# Side-chain changes in a minibinder against an acyl-CoA dehydrogenase/oxidase domain

The binder covered a largely helical surface of its target, a bacterial acyl-CoA dehydrogenase/oxidase C-terminal domain-containing protein. This surface was mostly nonpolar, with scattered polar and charged groups, and the 93-residue binder met it mainly through helices 1 and 3.

Target sequence: MIRHKLADMAVSIEGARYLTYKSAIEFENGKINPGSLAMAQLEVGRRLIGVVDEALQIFGGYGYMAEQAIEHYFRDAWAIAVELGTEEELKDRIAETILP

Starting binder: SILEEIAREIPLELLYFLFLATLSRALRAARERDVERVEEAADRADDVIERMREVFRRSGQDGEAAREFVEALERAADRYRERGREIERERRR

Co-folded model of the target and the binder:
Amino acid sequence: MIRHKLADMAVSIEGARYLTYKSAIEFENGKINPGSLAMAQLEVGRRLIGVVDEALQIFGGYGYMAEQAIEHYFRDAWAIAVELGTEEELKDRIAETILP
Amino acid sequence: SILEEIAREIPLELLYFLFLATLSRALRAARERDVERVEEAADRADDVIERMREVFRRSGQDGEAAREFVEALERAADRYRERGREIERERRR
Repeated sequence: MIRHKLADMAVSIEGARYLTYKSAIEFENGKINPGSLAMAQLEVGRRLIGVVDEALQIFGGYGYMAEQAIEHYFRDAWAIAVELGTEEELKDRIAETILP
Repeated sequence: SILEEIAREIPLELLYFLFLATLSRALRAARERDVERVEEAADRADDVIERMREVFRRSGQDGEAAREFVEALERAADRYRERGREIERERRR
């Protein structure tokens, strides 16, 4: 049970790193791809909720230090998530990219 | 232990999300030709990148691959500052 949760978290973190790197490279090359960025935002955002939830379940038993390590990241994420746009908006951007 | 290794990497997921959000904010600001918000997004991206460096260092992942990753993110943030300057030049026309 816990082993599978840790594996899911590891997959999510590794995948988010790849999507972040890809987005940065595309952006640096001067080619703005709203659809590709929207895909990365949607996938990483969905998985972040899962990782946070599983982290709270696992590290709640280890207490204080785990909570401090991610507390300020949650505050920053909240401030930015309000302006990120809805899941529907992200899906619309993706559809514009993959449909004729 | 595996638990401790994953614990050191969990902040990275949040930081990746935050970095993507700075790119999204910068793209929107550039479309609106809002130079101040473009620069704010770039500054926030730099702050997120510095936090990633700290996590990589603490987790023992501060070698060449992590440096290349971080440098790519820095170049993306710098591209927005270039766009802000371009927008300002267009306004002077």

All structures, and all gains or losses in binding, were computed rather than measured. Below, changed residues belong to the binder and their contact partners to the target. Each variant was built on the best design so far, and its changes were discarded unless stated otherwise.

## Variant 1

The changes were Ala7 to Ile, Arg31 to Tyr and Arg51 to Gln. Ala7 had touched Phe59, Arg31 had grazed Pro34, and Arg51 had formed a salt bridge with Asp76.

Predicted binding was much weaker. Ile7 met Phe59 and Tyr62, Tyr31 met Ile32, and Gln51 met Tyr73, but the binder shifted and its Leu3 left Leu6 and Phe59. The lost salt bridge or added bulk may have displaced it.

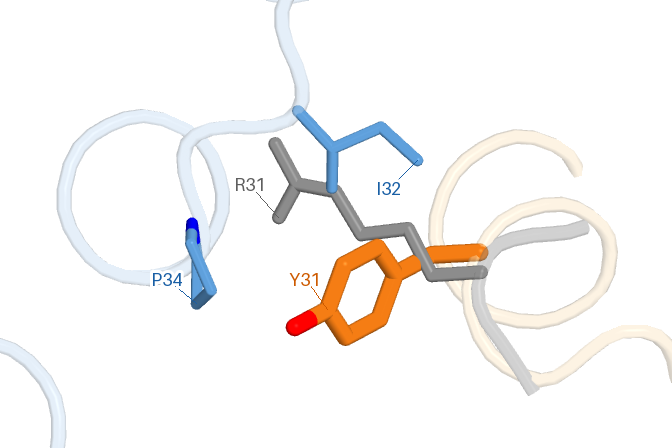
Arg31 to Tyr near target Ile32 and Pro34, with the old binder overlaid on the new pose (old side chain gray, new orange, target blue). Throughout, dashed lines are the polar contacts of just the one model drawn; the text follows the consensus of the predictions, so the two can differ.

## Variant 2

This variant combined Leu23 to Lys, Arg25 to Gln and Val55 to Ala. Leu23 had rested against Ser23, Phe27 and Leu37, Arg25 had paired with Glu83, and Val55 had no consistent partner.

The combination was predicted to impair binding severely. The binder could not be placed reliably, possibly because lysine brought charge into a mostly nonpolar patch.

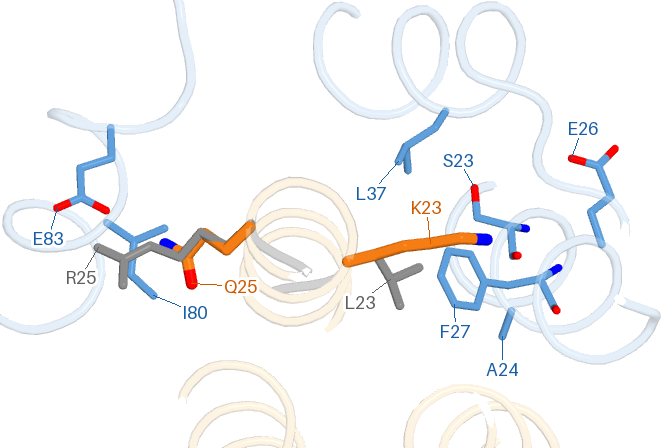
Leu23 to Lys and Arg25 to Gln, overlaid on the earlier pose, near target Phe27, Leu37 and Glu83.

## Variant 3

Phe17 to Ser and Leu20 to Ala accompanied Arg58 to Ser. Phe17 had covered Val44, Gly45, Leu48 and Leu84, and Leu20 had covered Ala40, Gln41 and Val44. Arg58 had made no lasting contact.

A much weaker binder was expected. Ser17 retained only Leu48, while Ala20 and Ser58 lacked stable partners. The smaller side chains probably left the nonpolar center underfilled.

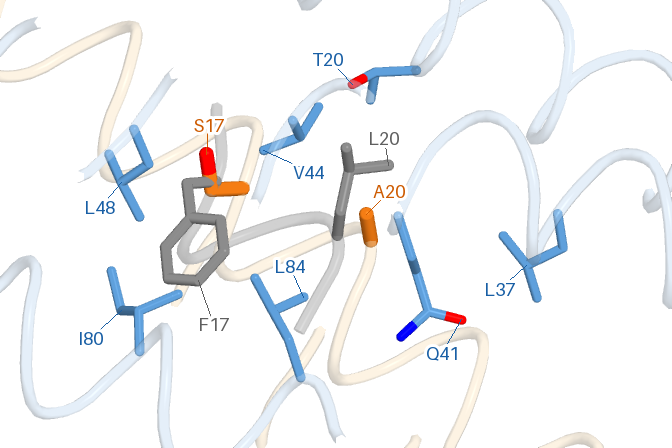
Phe17 to Ser and Leu20 to Ala near target Gln41, Val44 and Leu48.

## Variant 4

Glu13 to Ala was paired with Tyr80 to Arg. Glu13 had hydrogen-bonded to Ser12 while lying against Ile13, Ala16 and Leu48, and Tyr80 had touched Phe27.

Predicted binding was stronger, and both changes were carried forward. Ala13 kept Leu48 and Arg80 kept Phe27. Burying a carboxylate among nonpolar groups is costly, so its removal may have outweighed the lost hydrogen bond, although neither change was tested alone.

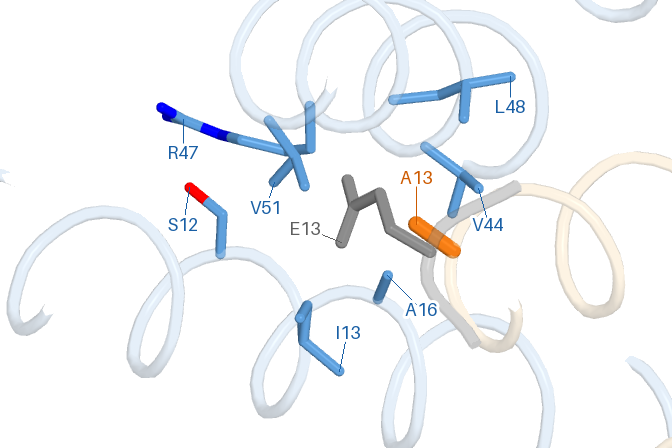
Glu13 to Ala near target Ser12, Ile13 and Leu48.

## Variant 5

The changes were Ile6 to Leu and Phe69 to Arg. Ile6 had contacted Leu6 and Met9, and Phe69 had lain across Arg17, Thr20 and Tyr21.

The pair was predicted to impair binding. Binder Leu6 kept both partners. Arg69 made a backbone hydrogen bond with Tyr21 but sat near Arg17, suggesting that charge repulsion had replaced useful aromatic packing.

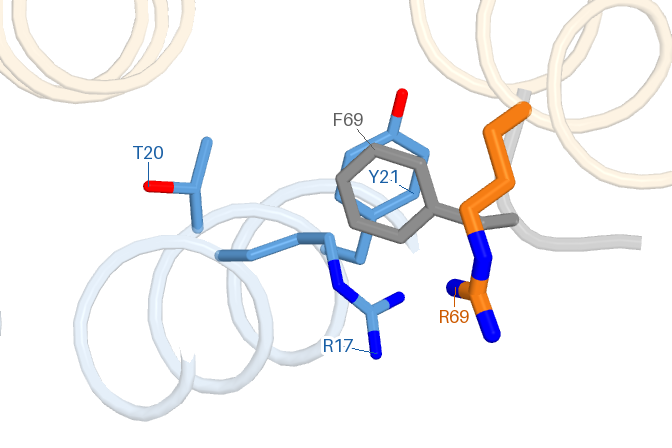
Phe69 to Arg near target Arg17, Thr20 and Tyr21.

## Variant 6

Ala7 to Lys came with Leu20 to Met. Ala7 had touched Phe59, and Leu20 had sat on Ala40, Gln41 and Val44.

This variant was expected to be a weaker binder. Lys7 only brushed Tyr73, and Met20 exchanged Val44 for Ser23. Both flexible side chains may have fitted the nonpolar surface less closely.

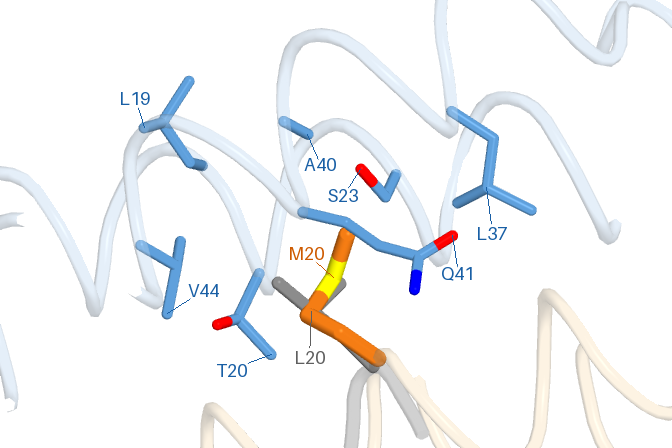
Leu20 to Met near target Ser23, Ala40, Gln41 and Val44.

## Variant 7

This variant combined Leu3 to Phe and Tyr16 to Gln. Leu3 had contacted Leu6 and Phe59, and Tyr16 had covered Ala16, Arg17 and Thr20.

Predicted binding was far weaker. Phe3 kept only Phe59, while Gln16 lost Ala16 and hydrogen-bonded to the Arg17 backbone. That bond may have been poor compensation for the broad tyrosine ring.

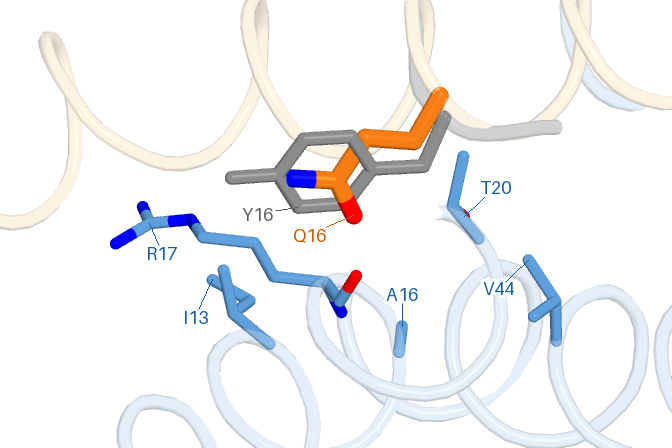
Tyr16 to Gln near target Ala16, Arg17 and Thr20.

## Variant 8

Pro11 to Trp and Ala72 to Asn replaced small residues that had touched Tyr73 and Tyr21, respectively.

Together they were predicted to impair binding greatly. Trp11 added Ile70 and Asn72 hydrogen-bonded to Tyr21, gains that did not explain the result. Packing lost at binder Leu3, Ile10 and Leu73 hinted at a disturbed fit.

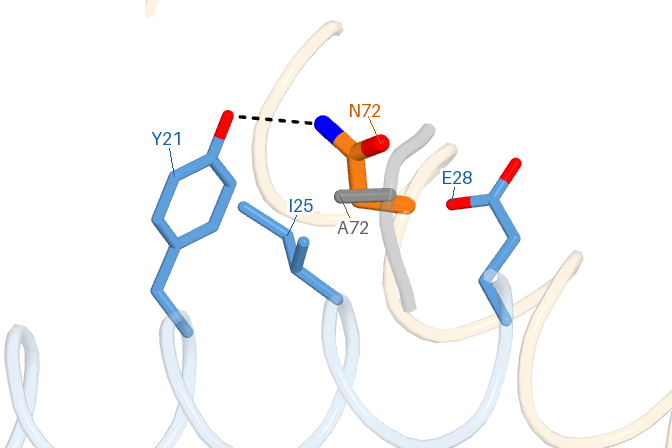
Ala72 to Asn near target Tyr21, Ile25 and Glu28.

## Variant 9

The changes were Leu14 to Met, Leu20 to Glu and Arg79 to Lys. Leu14 had contacted Leu48, Tyr73, Asp76 and Ala77; Leu20 had contacted Ala40, Gln41 and Val44; and Arg79 had touched Glu28.

A far weaker binder was expected. Met14 moved to Val52, Ala77, Ile80 and Ala81, and Lys79 scarcely reached the target. Glu20 hydrogen-bonded with Ser23 and Gln41, probably too little return for burying a charge.

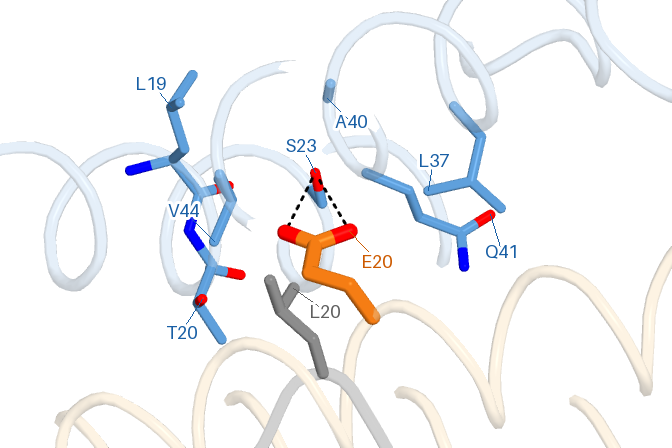
Leu20 to Glu near target Ser23, Gln41 and Val44.

## Variant 10

Phe19 to His accompanied Leu20 to Phe. Phe19 had rested on Thr20, and Leu20 on Ala40, Gln41 and Val44.

Predicted binding was much weaker. No dependable bound arrangement emerged, so crowding at position 20 and added polarity at position 19 remained conjectures.

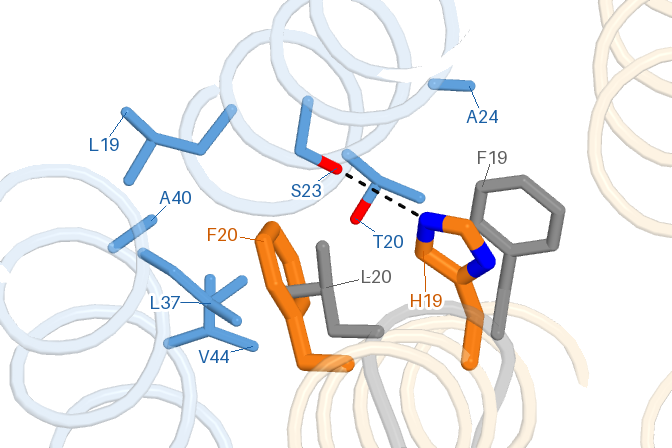
Leu20 to Phe and Phe19 to His near target Thr20, Ala40 and Val44.

## Variant 11

This variant combined Glu9 to Leu, Ile10 to Val and Ala21 to Asn. Glu9 had grazed Ile13, Ile10 had contacted Met9 and Val51, and Ala21 had touched Leu84.

The set was predicted to improve binding, and all three changes joined the best design so far. Leu9 covered Met9, Ala10 and Ile13, Val10 met Phe74, and Asn21 hydrogen-bonded to Gln41. Better nonpolar coverage and the amide pairing may both have contributed.

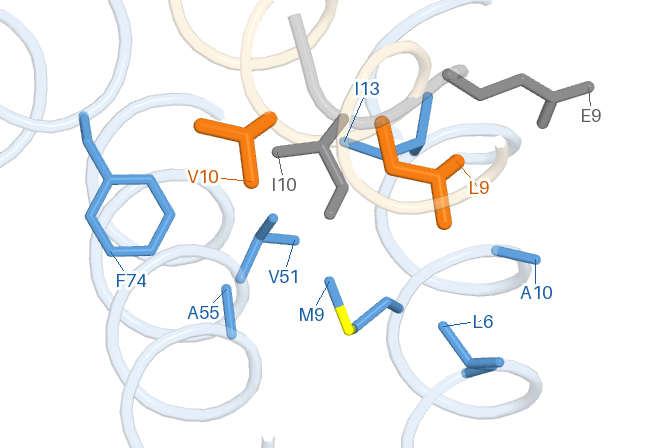
Ile10 to Val and Glu9 to Leu near target Met9, Ile13 and Phe74.

## Variant 12

Leu20 to Phe was now paired with Arg75 to Lys. Leu20 had still covered Ala40, Gln41 and Val44, and Arg75 had formed a salt bridge with Glu28.

The variant was expected to be a much weaker binder. Phe20 additionally reached Leu19, Thr20, Ser23 and Leu37, while Lys75 touched Glu28 without the salt bridge. That loss, or a ring too large for the site, may have been responsible.

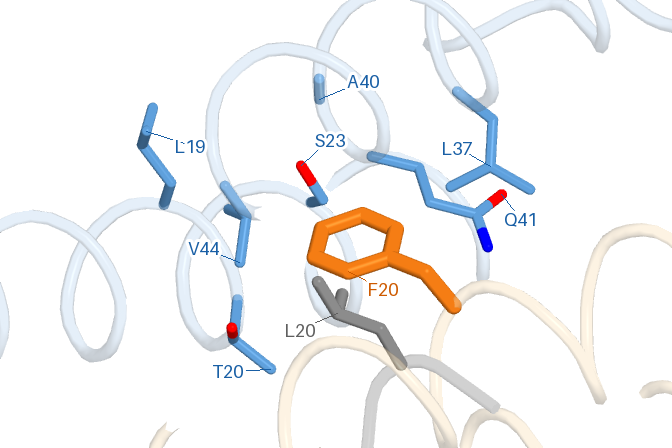
Leu20 to Phe near target Leu19, Ser23, Leu37 and Val44.

## Variant 13

The changes were Phe56 to His and Leu73 to Arg. Phe56 had brushed Arg17, and Leu73 had sat against Ala24.

Predicted binding was far weaker. His56 remained marginal, Arg73 turned to Glu28, and binder Phe69 and Ala72 lost packing. The long, charged arginine may have unseated helix 3.

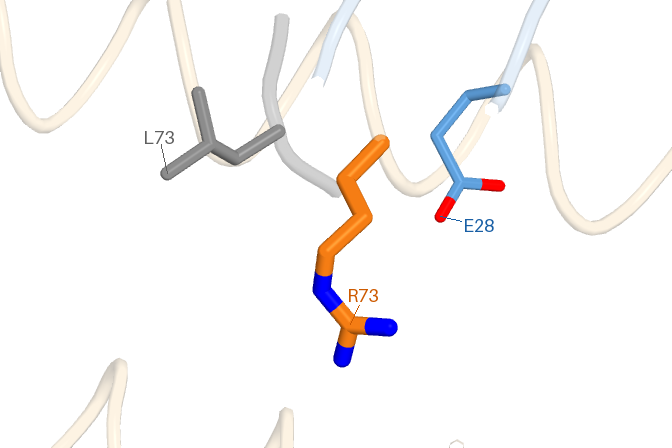
Leu73 to Arg near target Glu28, with the old binder overlaid on the new pose.

## Variant 14

Leu23 to Phe came with Phe69 to Asn and Ala76 to Arg. Leu23 had contacted Ser23, Phe27 and Leu37; Phe69 had covered Arg17, Thr20 and Tyr21; and Ala76 had touched Ala24 and Phe27.

These changes were predicted to impair binding sharply. Phe23 exchanged Ser23 for Ala24, Asn69 kept only Tyr21, and Arg76 left Phe27 and paired with Glu28. The new salt bridge apparently could not offset the lost packing.

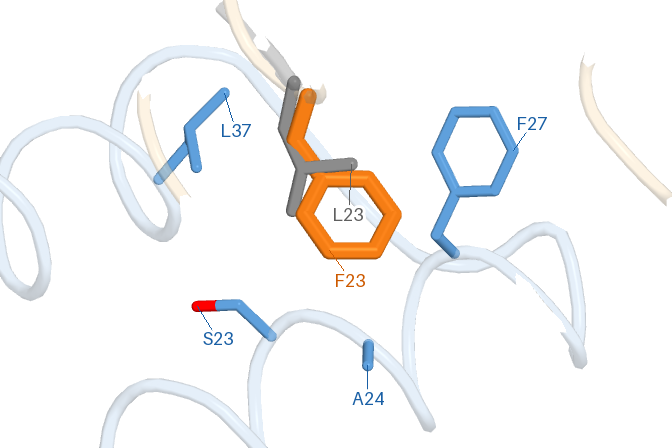
Leu23 to Phe near target Ser23, Ala24, Phe27 and Leu37.

## Variant 15

This variant combined Ile6 to Ala, Phe56 to Lys and Arg79 to Gln. Ile6 had contacted Ile58 and Phe59, Phe56 had grazed Arg17, and Arg79 had lain against Phe27 and Glu28.

A much weaker binder was expected, and its placement was uncertain. Reduced nonpolar bulk at position 6 and a positive charge near target Arg17 were possible causes.

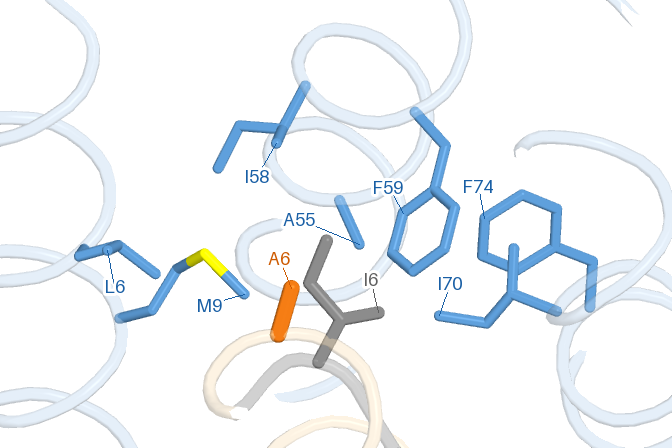
Ile6 to Ala near target Ile58 and Phe59.

## Variant 16

The changes were Glu5 to Ile, Ile6 to Leu and Phe19 to Leu. Glu5 had brushed target Leu6, Ile6 had touched Ile58 and Phe59, and Phe19 had covered Thr20 and Ala24.

Predicted binding was much weaker. Ile5 stayed peripheral, binder Leu6 added target Leu6 and Met9, and Leu19 hardly reached Thr20. Losing the ring may have mattered, as may the altered branching at position 6.

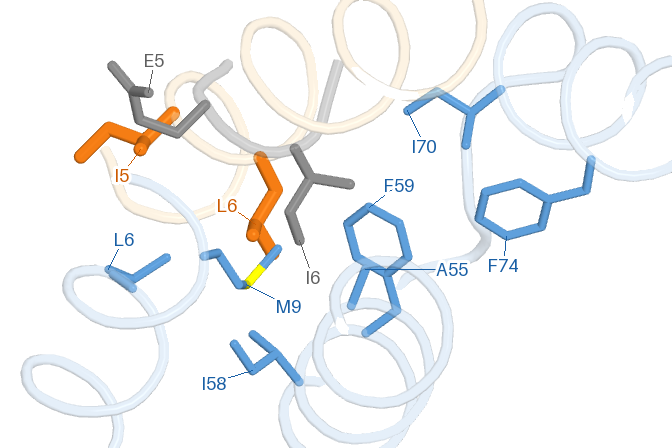
Ile6 to Leu and Glu5 to Ile near target Leu6, Met9, Ile58 and Phe59.

## Variant 17

Leu20 to Asp accompanied Leu73 to Phe. Leu20 had rested on Ala40, Gln41 and Val44, and Leu73 on Ala24.

The pair was predicted to impair binding severely, and no reliable complex was obtained. A short, charged side chain probably suited position 20 poorly, although Phe73 could also have interfered.

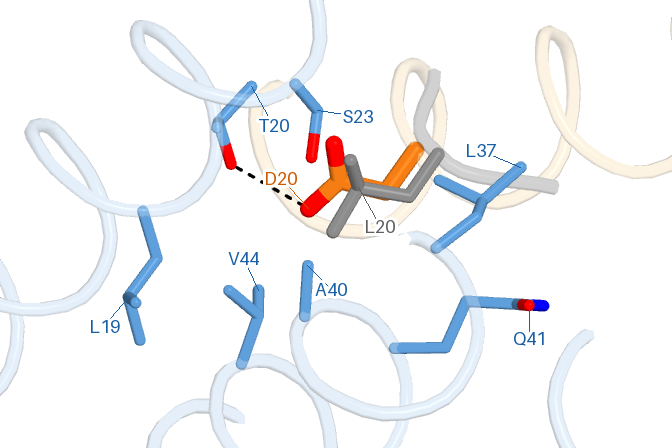
Leu20 to Asp near target Ala40, Gln41 and Val44.

## The resulting design and the target's preferences

Variant 11 was the best overall, with far stronger predicted binding than the starting binder. It carried Glu9 to Leu, Ile10 to Val, Glu13 to Ala, Ala21 to Asn and Tyr80 to Arg.

Final binder: SILEEIARLVPLALLYFLFLNTLSRALRAARERDVERVEEAADRADDVIERMREVFRRSGQDGEAAREFVEALERAADRRRERGREIERERRR

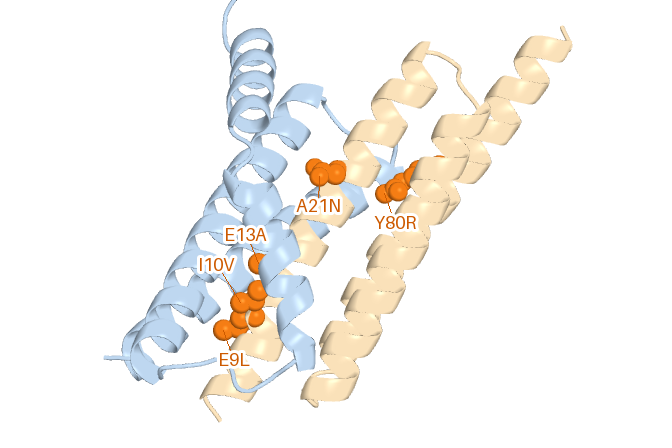
The final complex, with the target pale blue, the binder pale orange and the changed side chains as orange spheres.

The predictions favored a continuous nonpolar face on binder helix 1. Ile6, Leu9 and Val10 covered one end, Ala13, Leu14, Phe17 and Leu20 filled the center around target Val44 and Leu48, and Leu23 met Phe27 and Leu37. Aromatic Tyr16 and Phe19 flanked this face, and Asn21 supplied an amide for Gln41. On helix 3, the favored pattern was aromatic Phe69, small Ala72 and Ala76, aliphatic Leu73, and arginines at 75, 79 and 80 beside target Phe27 and Glu28.

Because changes always came in groups, individual preferences remained inferences. The most consistent was for leucine at binder position 20, where every variant carrying a smaller, more flexible, aromatic or acidic residue had weaker predicted binding. The predictions also disfavored placing charge on nonpolar patches, enlarging small interface residues such as Ala7, Ala72 and Ala76, and trading aromatic packing for hydrogen bonds.